Q: What surface does this antibody Fv cover on its target, a bacterial phasin domain-containing protein?

Target: MSGIDIDAIAGAMLAASKASLQQSWPKVKEYMSAEARKIALTFAQIETLKQQNKISETEAHVLFEMQKNASRAVLLAVKGMGMIAVEQAINAALGAVSEIVNGALGFALI

Starting Fv: VH: QVQLQESGPGLVKPSETLSVTCTVSGGSSSRSVDLYGWIRQPPGKGLEWIGSIFLSGRAYYNPSLKSRVTISVDTSKNQFSLKLSSVTAADTAVYYCARGPVTLDDAGSGSYWVIFDHWGQGTLVTVSS VL: DIQMTQSPSTLSASVGDSVTITCRASQSIDSDLAWYQQKPGKAPKLLIYKASNLYSGVPSRFSGSGSGTEFTLTISSLQPDDFATYYCQQSDELAFTFGQGTKLEIK

Folding the sequences together gives this model.
């Protein structure tokens, strides 16, 4: 049984990012939802590869940073979104799940 | 099954800091991301959310209390704690700790809380001289 | 913040009756509403989440409906155990807020 539940992780990230985005939330909701799910999937994939001894910690950080950067770019493309709001939303989302994700992986990815 | 139990001093003097601790037993699953909350109820009155915290330490507070409240977590002891500073008689209440998970809705475009599905028994804290 | 207003404040009914309690939000909360039952001296107990979903172990005579700003809790065929105070709570935005409560009394 995987320690990472994609829906639980994505849901917590959405809830925390909603709290950060406040008045901006309605215009970014669908984009943030899709990006939270992509990030959660990345965590689950890293967990699977680690269990198979197919990924190092350095490679895991690269995969995570690539997805985080892609998601940042998507959110910045939303009309009216600025860098500070996007960074705060991503940090809030990651902050909601870091203990669970790092615990499941056995190292500090986030 | 998850169980929560509050502990605290029962009596606090005005202007001092109210402190209550919630001990969590039965453990949480890595399959869910839970929000842990503090809710209070003055005698004979309704429920008021004070604040909540994820295990990572990221906390959220009722804006009307934010300047006086701190919530913290100690994962090594399976505890989370509430501190409320500069108390007055208006802070006399039963203090409950609670928890529940959050997840995506069926459409995958939002989230919802199954909160608060587990509550402690509550502990009365009286603010009096 | 989001204000939650319940009506009625007190409701009298007999065993076997069906009753409806209403909760109104000061702004749309989509379906992010929970209902709780609380008996004197006890912690609240979750009945309904996301407006209409029955929590595990809750009898099917409890049902919830609504979205946006108006929500109802319906209790069909009241049992003696159902006489309690009921609270709604929005979970659409932090800070979470509760309605003021509805006391359901035996007639």
């Amino acid at each position: 049984m995987s320690g990472i539940d994609i829906d639980a992780i994505a849901g917590a990230m959405l809830a925390a990012s909603k709290a950060s985005l406040q008045q901006s939330w309605p215009k970014v909701k669908e984009y943030m939802s899709a990006e939270a799910r992509k990030i959660a999937l990345t965590f689950a994939q890293i967990e699977t590869l680690k269990q198979q001894n197919k990924i190092s910690e350095t490679e895991a950080h690269v995969l995570f940073e690539m997805q985080k950067n892609a998601s940042r770019a998507v959110l910045l493309a939303v009309k009216g979104m600025g860098m500070i709001a996007v960074e705060q939303a991503i940090n809030a989302a990651l902050g909601a799940v870091s203990e669970i994700v790092n615990g499941a992986l056995g190292f500090a990815l986030i | 099954q998850v169980q929560l139990q509050e502990s605290g001093p029962g009596l606090v003097k005005p202007s001092e800091t109210l402190s209550v601790t919630c001990t969590v037993s039965g453990g949480s699953s890595s399959r869910s991301v839970d929000l842990y909350g503090w809710i209070r109820q003055p005698p004979g009155k309704g429920l008021e959310w004070i604040g909540s915290i994820f295990l990572s330490g990221r906390a959220y507070y009722n804006p009307s209390l934010k300047s006086r409240v701190t919530i913290s977590v100690d994962t090594s002891k399976n505890q989370f704690s509430l501190k409320l500073s500069s108390v007055t008689a208006a802070d006399t209440a039963v203090y409950y700790c609670a928890r529940g998970p959050v997840t995506l809705d069926d459409a995958g475009s939002g989230s919802y809380w199954v909160i608060f599905d587990h509550w402690g028994q509550g502990t009365l804290v009286t603010v009096s001289s | 913040d989001i204000q939650m207003t319940q009506s009625p404040s007190t409701l009298s009914a007999s065993v076997g009756d069906s009753v409806t309690i209403t909760c109104r939000a000061s702004q749309s909360i989509d379906s992010d509403l929970a209902w709780y039952q609380q008996k004197p001296g006890k912690a609240p107990k979750l009945l309904i989440y996301k407006a209409s979903n029955l929590y595990s172990g809750v009898p099917s005579r409890f049902s919830g409906s609504g979205s946006g700003t108006e929500f109802t809790l319906t209790i069909s065929s009241l049992q003696p155990d159902d006489f309690a105070t009921y609270y709604c709570q929005q979970s659409d935005e932090l800070a979470f807020t509760f309605g003021q409560g509805t006391k359901l009394e035996i007639k």

A: It covers a mostly helical surface rich in alanine and glycine. The heavy chain meets target residues from D7 to A19, a second stretch from A92 to I100, and S33, while the light chain reaches K18 and A19. Antibody residues carry H: or L:, target residues have no prefix, and numbering is sequential along each chain. All structures and binding outcomes here are computed, with no experiment behind them.

Q: What does H:G110→A do in CDR-H3?

A: It is predicted to weaken binding greatly, so the starting design remains the baseline. The glycine only grazes L14 and S33, and the mutant cannot be placed reliably on the target. The loop may not accommodate a methyl group in this setting, but the contacts do not establish a cause.

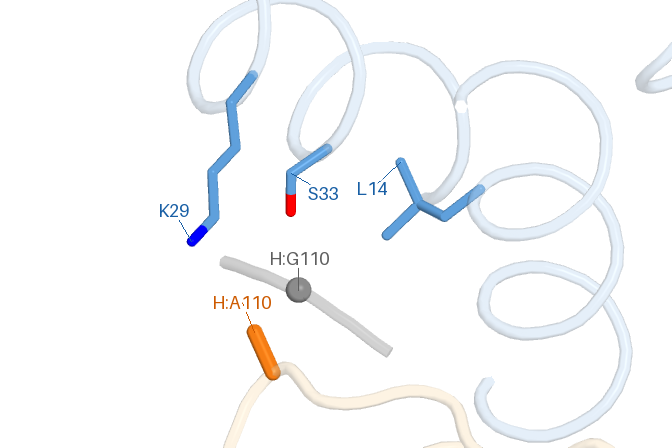
H:G110→A, with the mutant laid onto the earlier pose, shows the old side chain in gray, the new one in orange and target L14, K29 and S33 in blue. The close-ups each come from a single predicted structure, whose polar contacts are dashed; the text goes by what most predictions agree on, which may be fewer bonds.

Q: And H:R58→I in CDR-H2?

A: Computed binding goes down, and the mutation is dropped. Arginine lies against A92 and G95, whereas isoleucine keeps only G95. Elsewhere, H:F54 gains A12 and H:Y112 gains K18, but the H:S109 backbone loses its hydrogen bond to S33. A short, branched side chain probably spans this part of the helix less well.

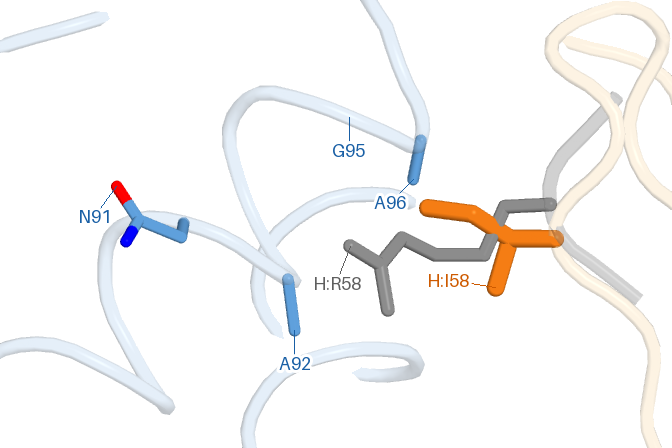
H:R58→I is shown with target N91, A92, G95 and A96.

Q: What about H:F54→Q in the same loop?

A: This is predicted to impair binding severely and is not kept. The phenylalanine ring rests against A96, and with glutamine no dependable binding arrangement emerges. A flexible amide is presumably a poor substitute for a broad ring over such a small nonpolar residue.

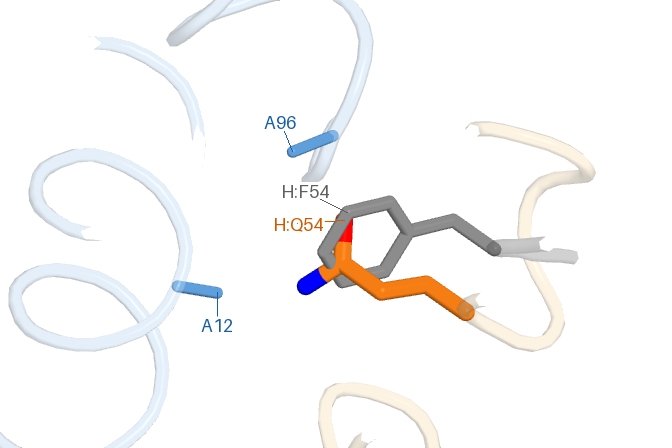
H:F54→Q appears beside target A12 and A96.

Q: How does H:G108→L fare in CDR-H3?

A: It is predicted to strengthen binding, and this mutant becomes the baseline. Leucine merely brushes E30, much as glycine brushed S33, so direct packing explains little. The backbone hydrogen bond to S33 moves from H:S109 to H:A107, and H:L104 loses G11, while H:R31 gains D5 and H:F54 gains A12. The benefit may come from a resettled loop.

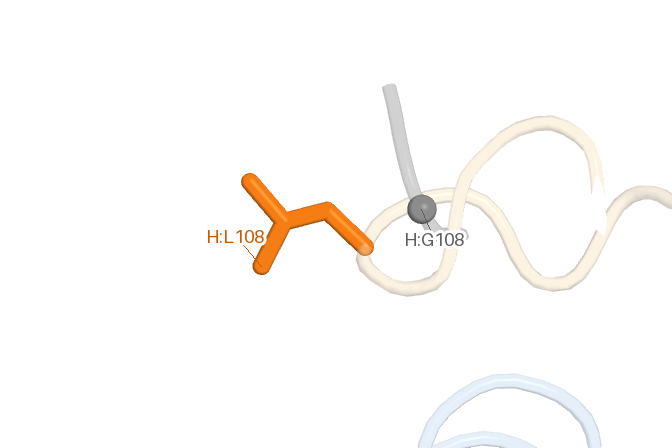
H:G108→L is shown with the old binder laid onto the new pose and no target residue near enough to draw.

Q: What happens with H:Y112→I, further along that loop?

A: Computed binding falls sharply, so tyrosine stays. In the baseline it lies across L14, A15 and K18, while the isoleucine mutant has no trustworthy placement. The flat ring probably covers a length of helix that a compact side chain cannot.

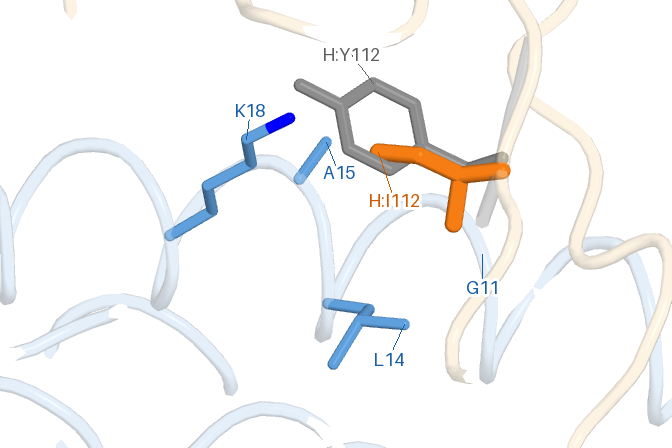
H:Y112→I is drawn with target G11, L14, A15 and K18.

Q: How about H:F54→L?

A: It is predicted to weaken binding greatly and is discarded. Phenylalanine now bridges A12 and A96, and the leucine mutant finds no convincing fit. Since both a polar and an aliphatic replacement fare badly, the ring's size and shape seem to matter beyond hydrophobicity alone.

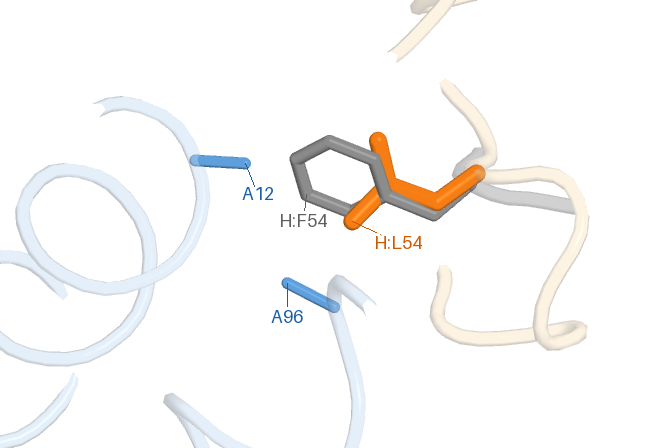
H:F54→L, with the mutant laid onto the earlier pose, is shown near target A12 and A96.

Q: What does H:L104→Y do in CDR-H3?

A: Computed binding drops steeply, and leucine is retained. It nestles against D7 and A10 and forms a backbone-to-backbone hydrogen bond with D7. The mutant's position on the target is uncertain, but a larger ring could plausibly hold the two backbones apart.

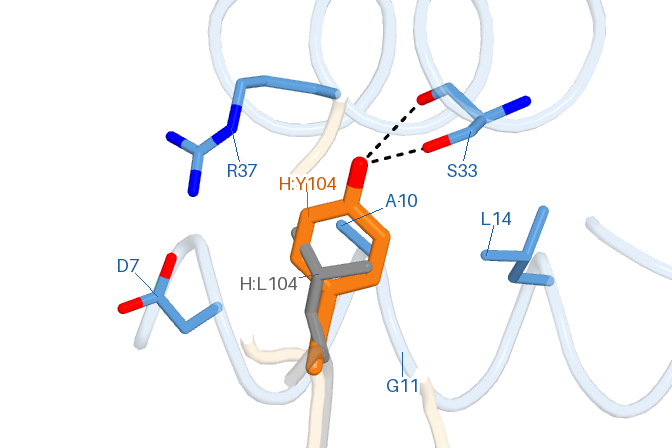
H:L104→Y is shown among target D7, A10, G11, L14, S33 and R37.

Q: And H:V33→Y in CDR-H1?

A: It is predicted to impair binding heavily, so the baseline stands. Valine fits among A8, I9, A12 and I100, where the two covered stretches meet. Tyrosine yields no credible complex, probably because this nonpolar niche is too small for it.

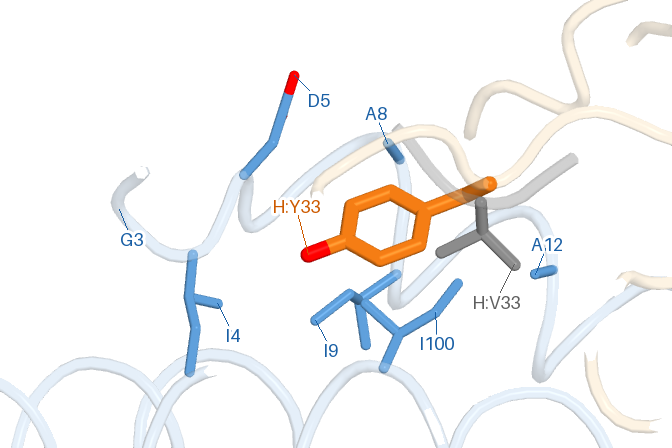
H:V33→Y appears with target G3, I4, D5, A8, I9, A12 and I100.

Q: Does H:S30→T, in the same loop, change anything?

A: Computed binding is essentially unchanged, and the mutation is not carried forward. Serine just skims S2, and threonine makes no lasting contact. At the rim of the interface, there seems little to gain or lose between these similar side chains.

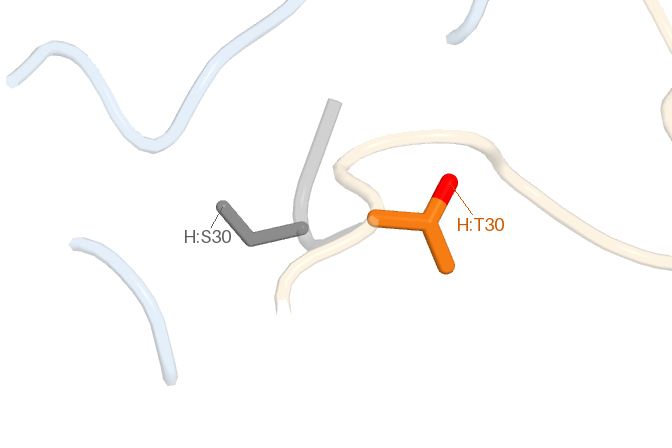
H:S30→T is shown with the old binder laid onto the new pose and no target residue within drawing range.

Q: What about H:W113→I in CDR-H3?

A: This is predicted to improve binding and joins H:G108→L in the baseline. Tryptophan touches A15 in the starting design, but by this stage it has no consistent target contact, and neither does isoleucine. The only gain is H:V102 meeting G11. A smaller side chain may let the loop settle better, though the contacts leave the reason open.

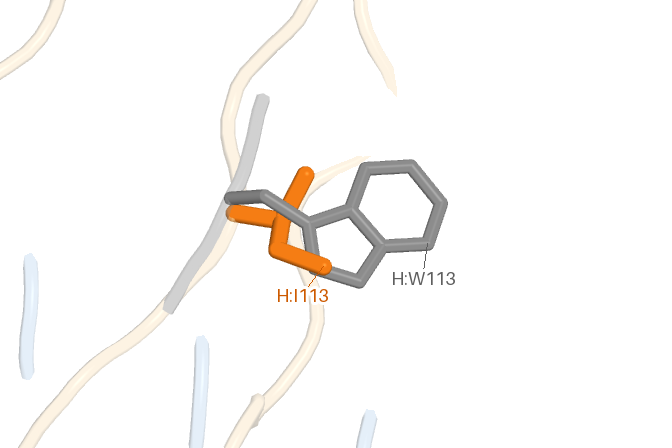
H:W113→I is shown with no target residue close enough to draw.

Q: How does H:R58→Q fare?

A: Computed binding goes up, making this the new baseline. Glutamine preserves arginine's contacts with A92 and G95 and adds a hydrogen bond to the A92 backbone. Together with the isoleucine result on an earlier baseline, this suggests that the site suits an unbranched stem that reaches A92, ideally ending in a well-placed hydrogen bond donor.

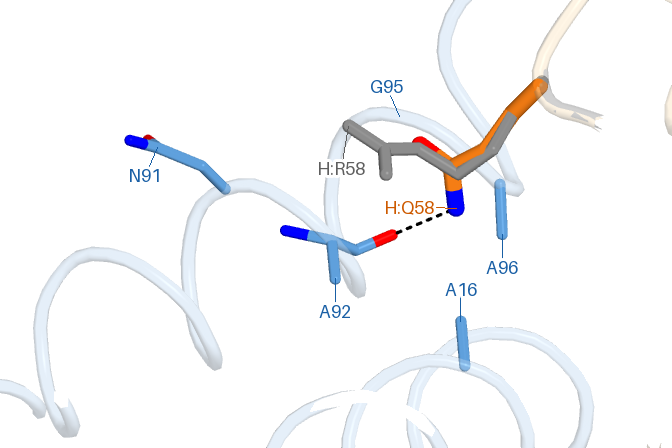
H:R58→Q is drawn with target A16, N91, A92, G95 and A96.

Q: What comes of H:S32→G in CDR-H1?

A: Predicted binding stays about level, so serine remains. Both residues make only glancing contact with A8 and I100. Neighboring H:R31 exchanges its contact with D5 for a hydrogen bond to the S2 backbone, apparently an even trade.

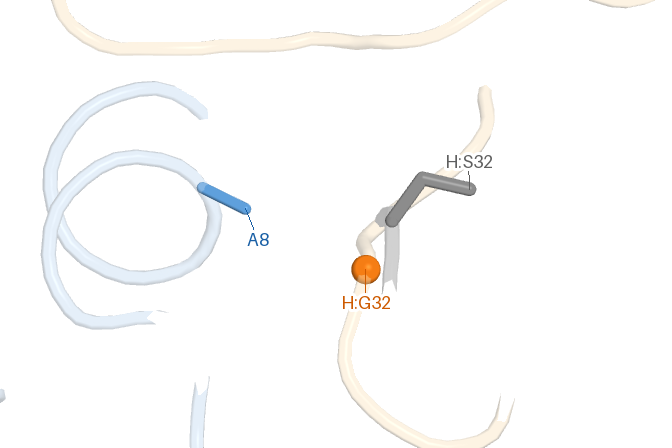
H:S32→G appears beside target A8.

Q: And H:Y60→F in CDR-H2?

A: It is predicted to weaken binding and is set aside. Phenylalanine keeps tyrosine's contact with A19 and adds A16. H:R31 also gains a salt bridge with D5, and H:Q58 a hydrogen bond to the A96 backbone. These gains do not explain the decline. The hydroxyl may help in some way that target contacts do not reveal.

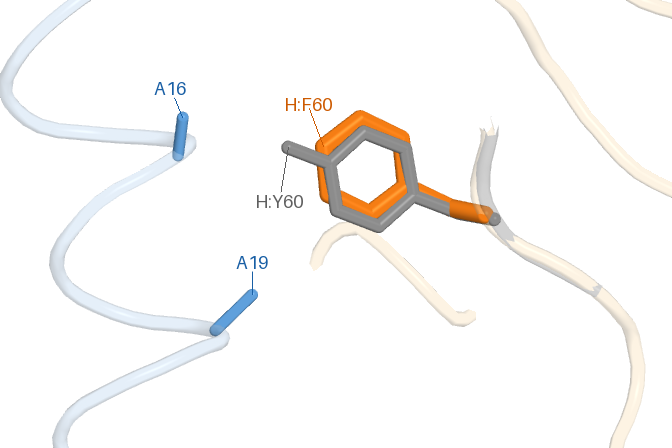
H:Y60→F is shown with target A16 and A19.

Q: What does L:D92→S do in CDR-L3?

A: Computed binding holds roughly steady, and the baseline keeps aspartate. Serine replaces the salt bridge to K18 with a hydrogen bond, while the backbone hydrogen bond to K18 persists. A neutral polar partner appears to serve this lysine about as well as a charged one.

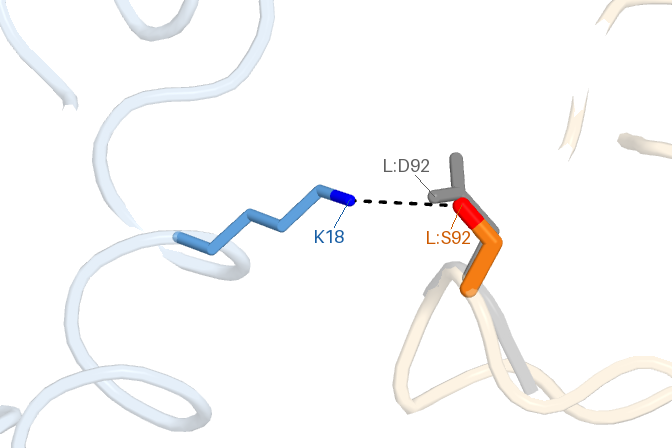
L:D92→S is drawn next to target K18.

Q: What does H:G110→A do on the current baseline?

A: Here it is predicted to strengthen binding, and it is kept. Glycine lies loosely near L14, W25, K29 and S33, whereas alanine makes firm contact with W25 and K29. The same mutation is strongly unfavorable in the starting design, so its effect depends on context. The intervening mutations may have positioned the loop so that the methyl fits, but none can be singled out as responsible.

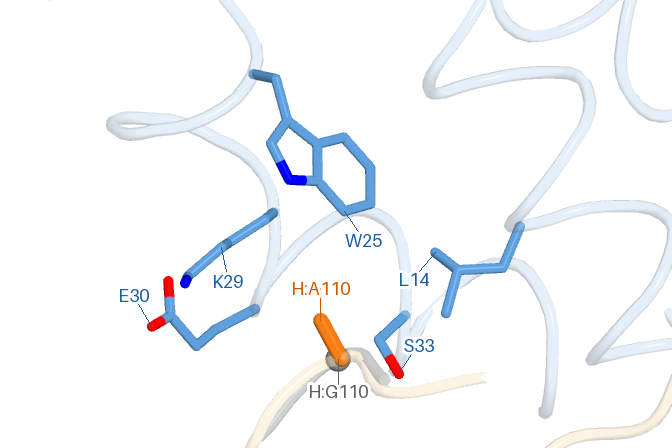
H:G110→A is shown with target L14, W25, K29, E30 and S33.

Q: What about H:L55→K in CDR-H2?

A: There is no appreciable change in computed binding, so leucine stays. Both side chains lie against E99, and lysine forms no salt bridge despite its opposite charge. H:V102 picks up a contact with G11, to no evident benefit. The hydrocarbon part of either side chain seems sufficient.

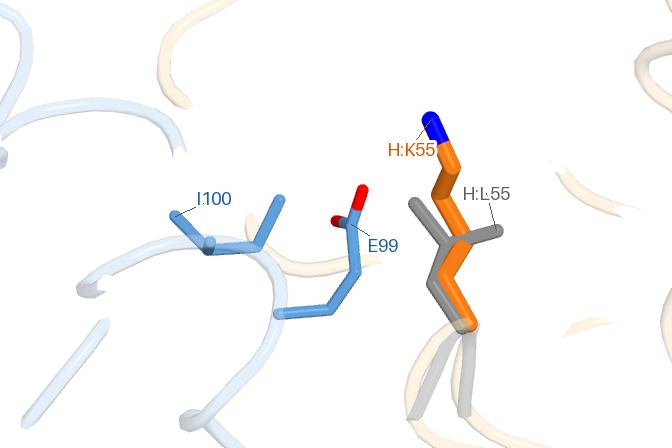
H:L55→K appears with target E99 and I100.

Q: Which design is best overall?

A: The one carrying H:R58→Q/H:G108→L/H:G110→A/H:W113→I. It is predicted to bind far more strongly than the starting design, and its interface is modelled with confidence.

Final Fv: VH: QVQLQESGPGLVKPSETLSVTCTVSGGSSSRSVDLYGWIRQPPGKGLEWIGSIFLSGQAYYNPSLKSRVTISVDTSKNQFSLKLSSVTAADTAVYYCARGPVTLDDALSASYIVIFDHWGQGTLVTVSS VL: DIQMTQSPSTLSASVGDSVTITCRASQSIDSDLAWYQQKPGKAPKLLIYKASNLYSGVPSRFSGSGSGTEFTLTISSLQPDDFATYYCQQSDELAFTFGQGTKLEIK

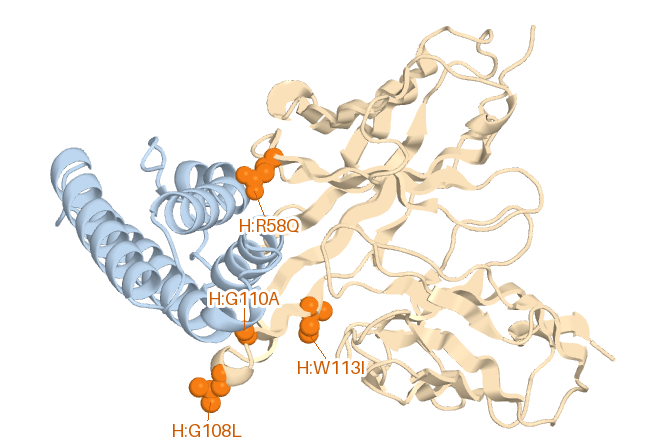
The whole final complex shows the target in pale blue, the binder in pale orange and the side chains that differ from the start as orange spheres.

Q: What does this target want from a binder?

A: The predictions favor closely fitted side chains over its alanine-rich helices. That means a small nonpolar residue at H:V33 between I9 and I100, aromatic rings at H:F54 over A12 and A96 and at H:Y112 along L14, A15 and K18, and leucine at H:L104 against D7 and A10.

Around that core, the favored design hydrogen bonds to exposed target backbone: H:Q58 to A92, H:S56 to G95, H:T103 and H:L104 to D7, and H:R31 to G3 and I4. A polar residue at L:D92 serves K18. In CDR-H3, the predictions favor H:L108 and H:I113, probably for indirect effects on the loop, and H:A110 against W25 and K29 once the other retained mutations are present.

They argue against putting bulky rings at H:V33 or H:L104, removing the rings at H:F54 or H:Y112, using isoleucine in place of H:Q58, or dropping the H:Y60 hydroxyl. Charge pairing with K18 or E99 shows no clear predicted advantage, so shape and backbone hydrogen bonds appear the better guides.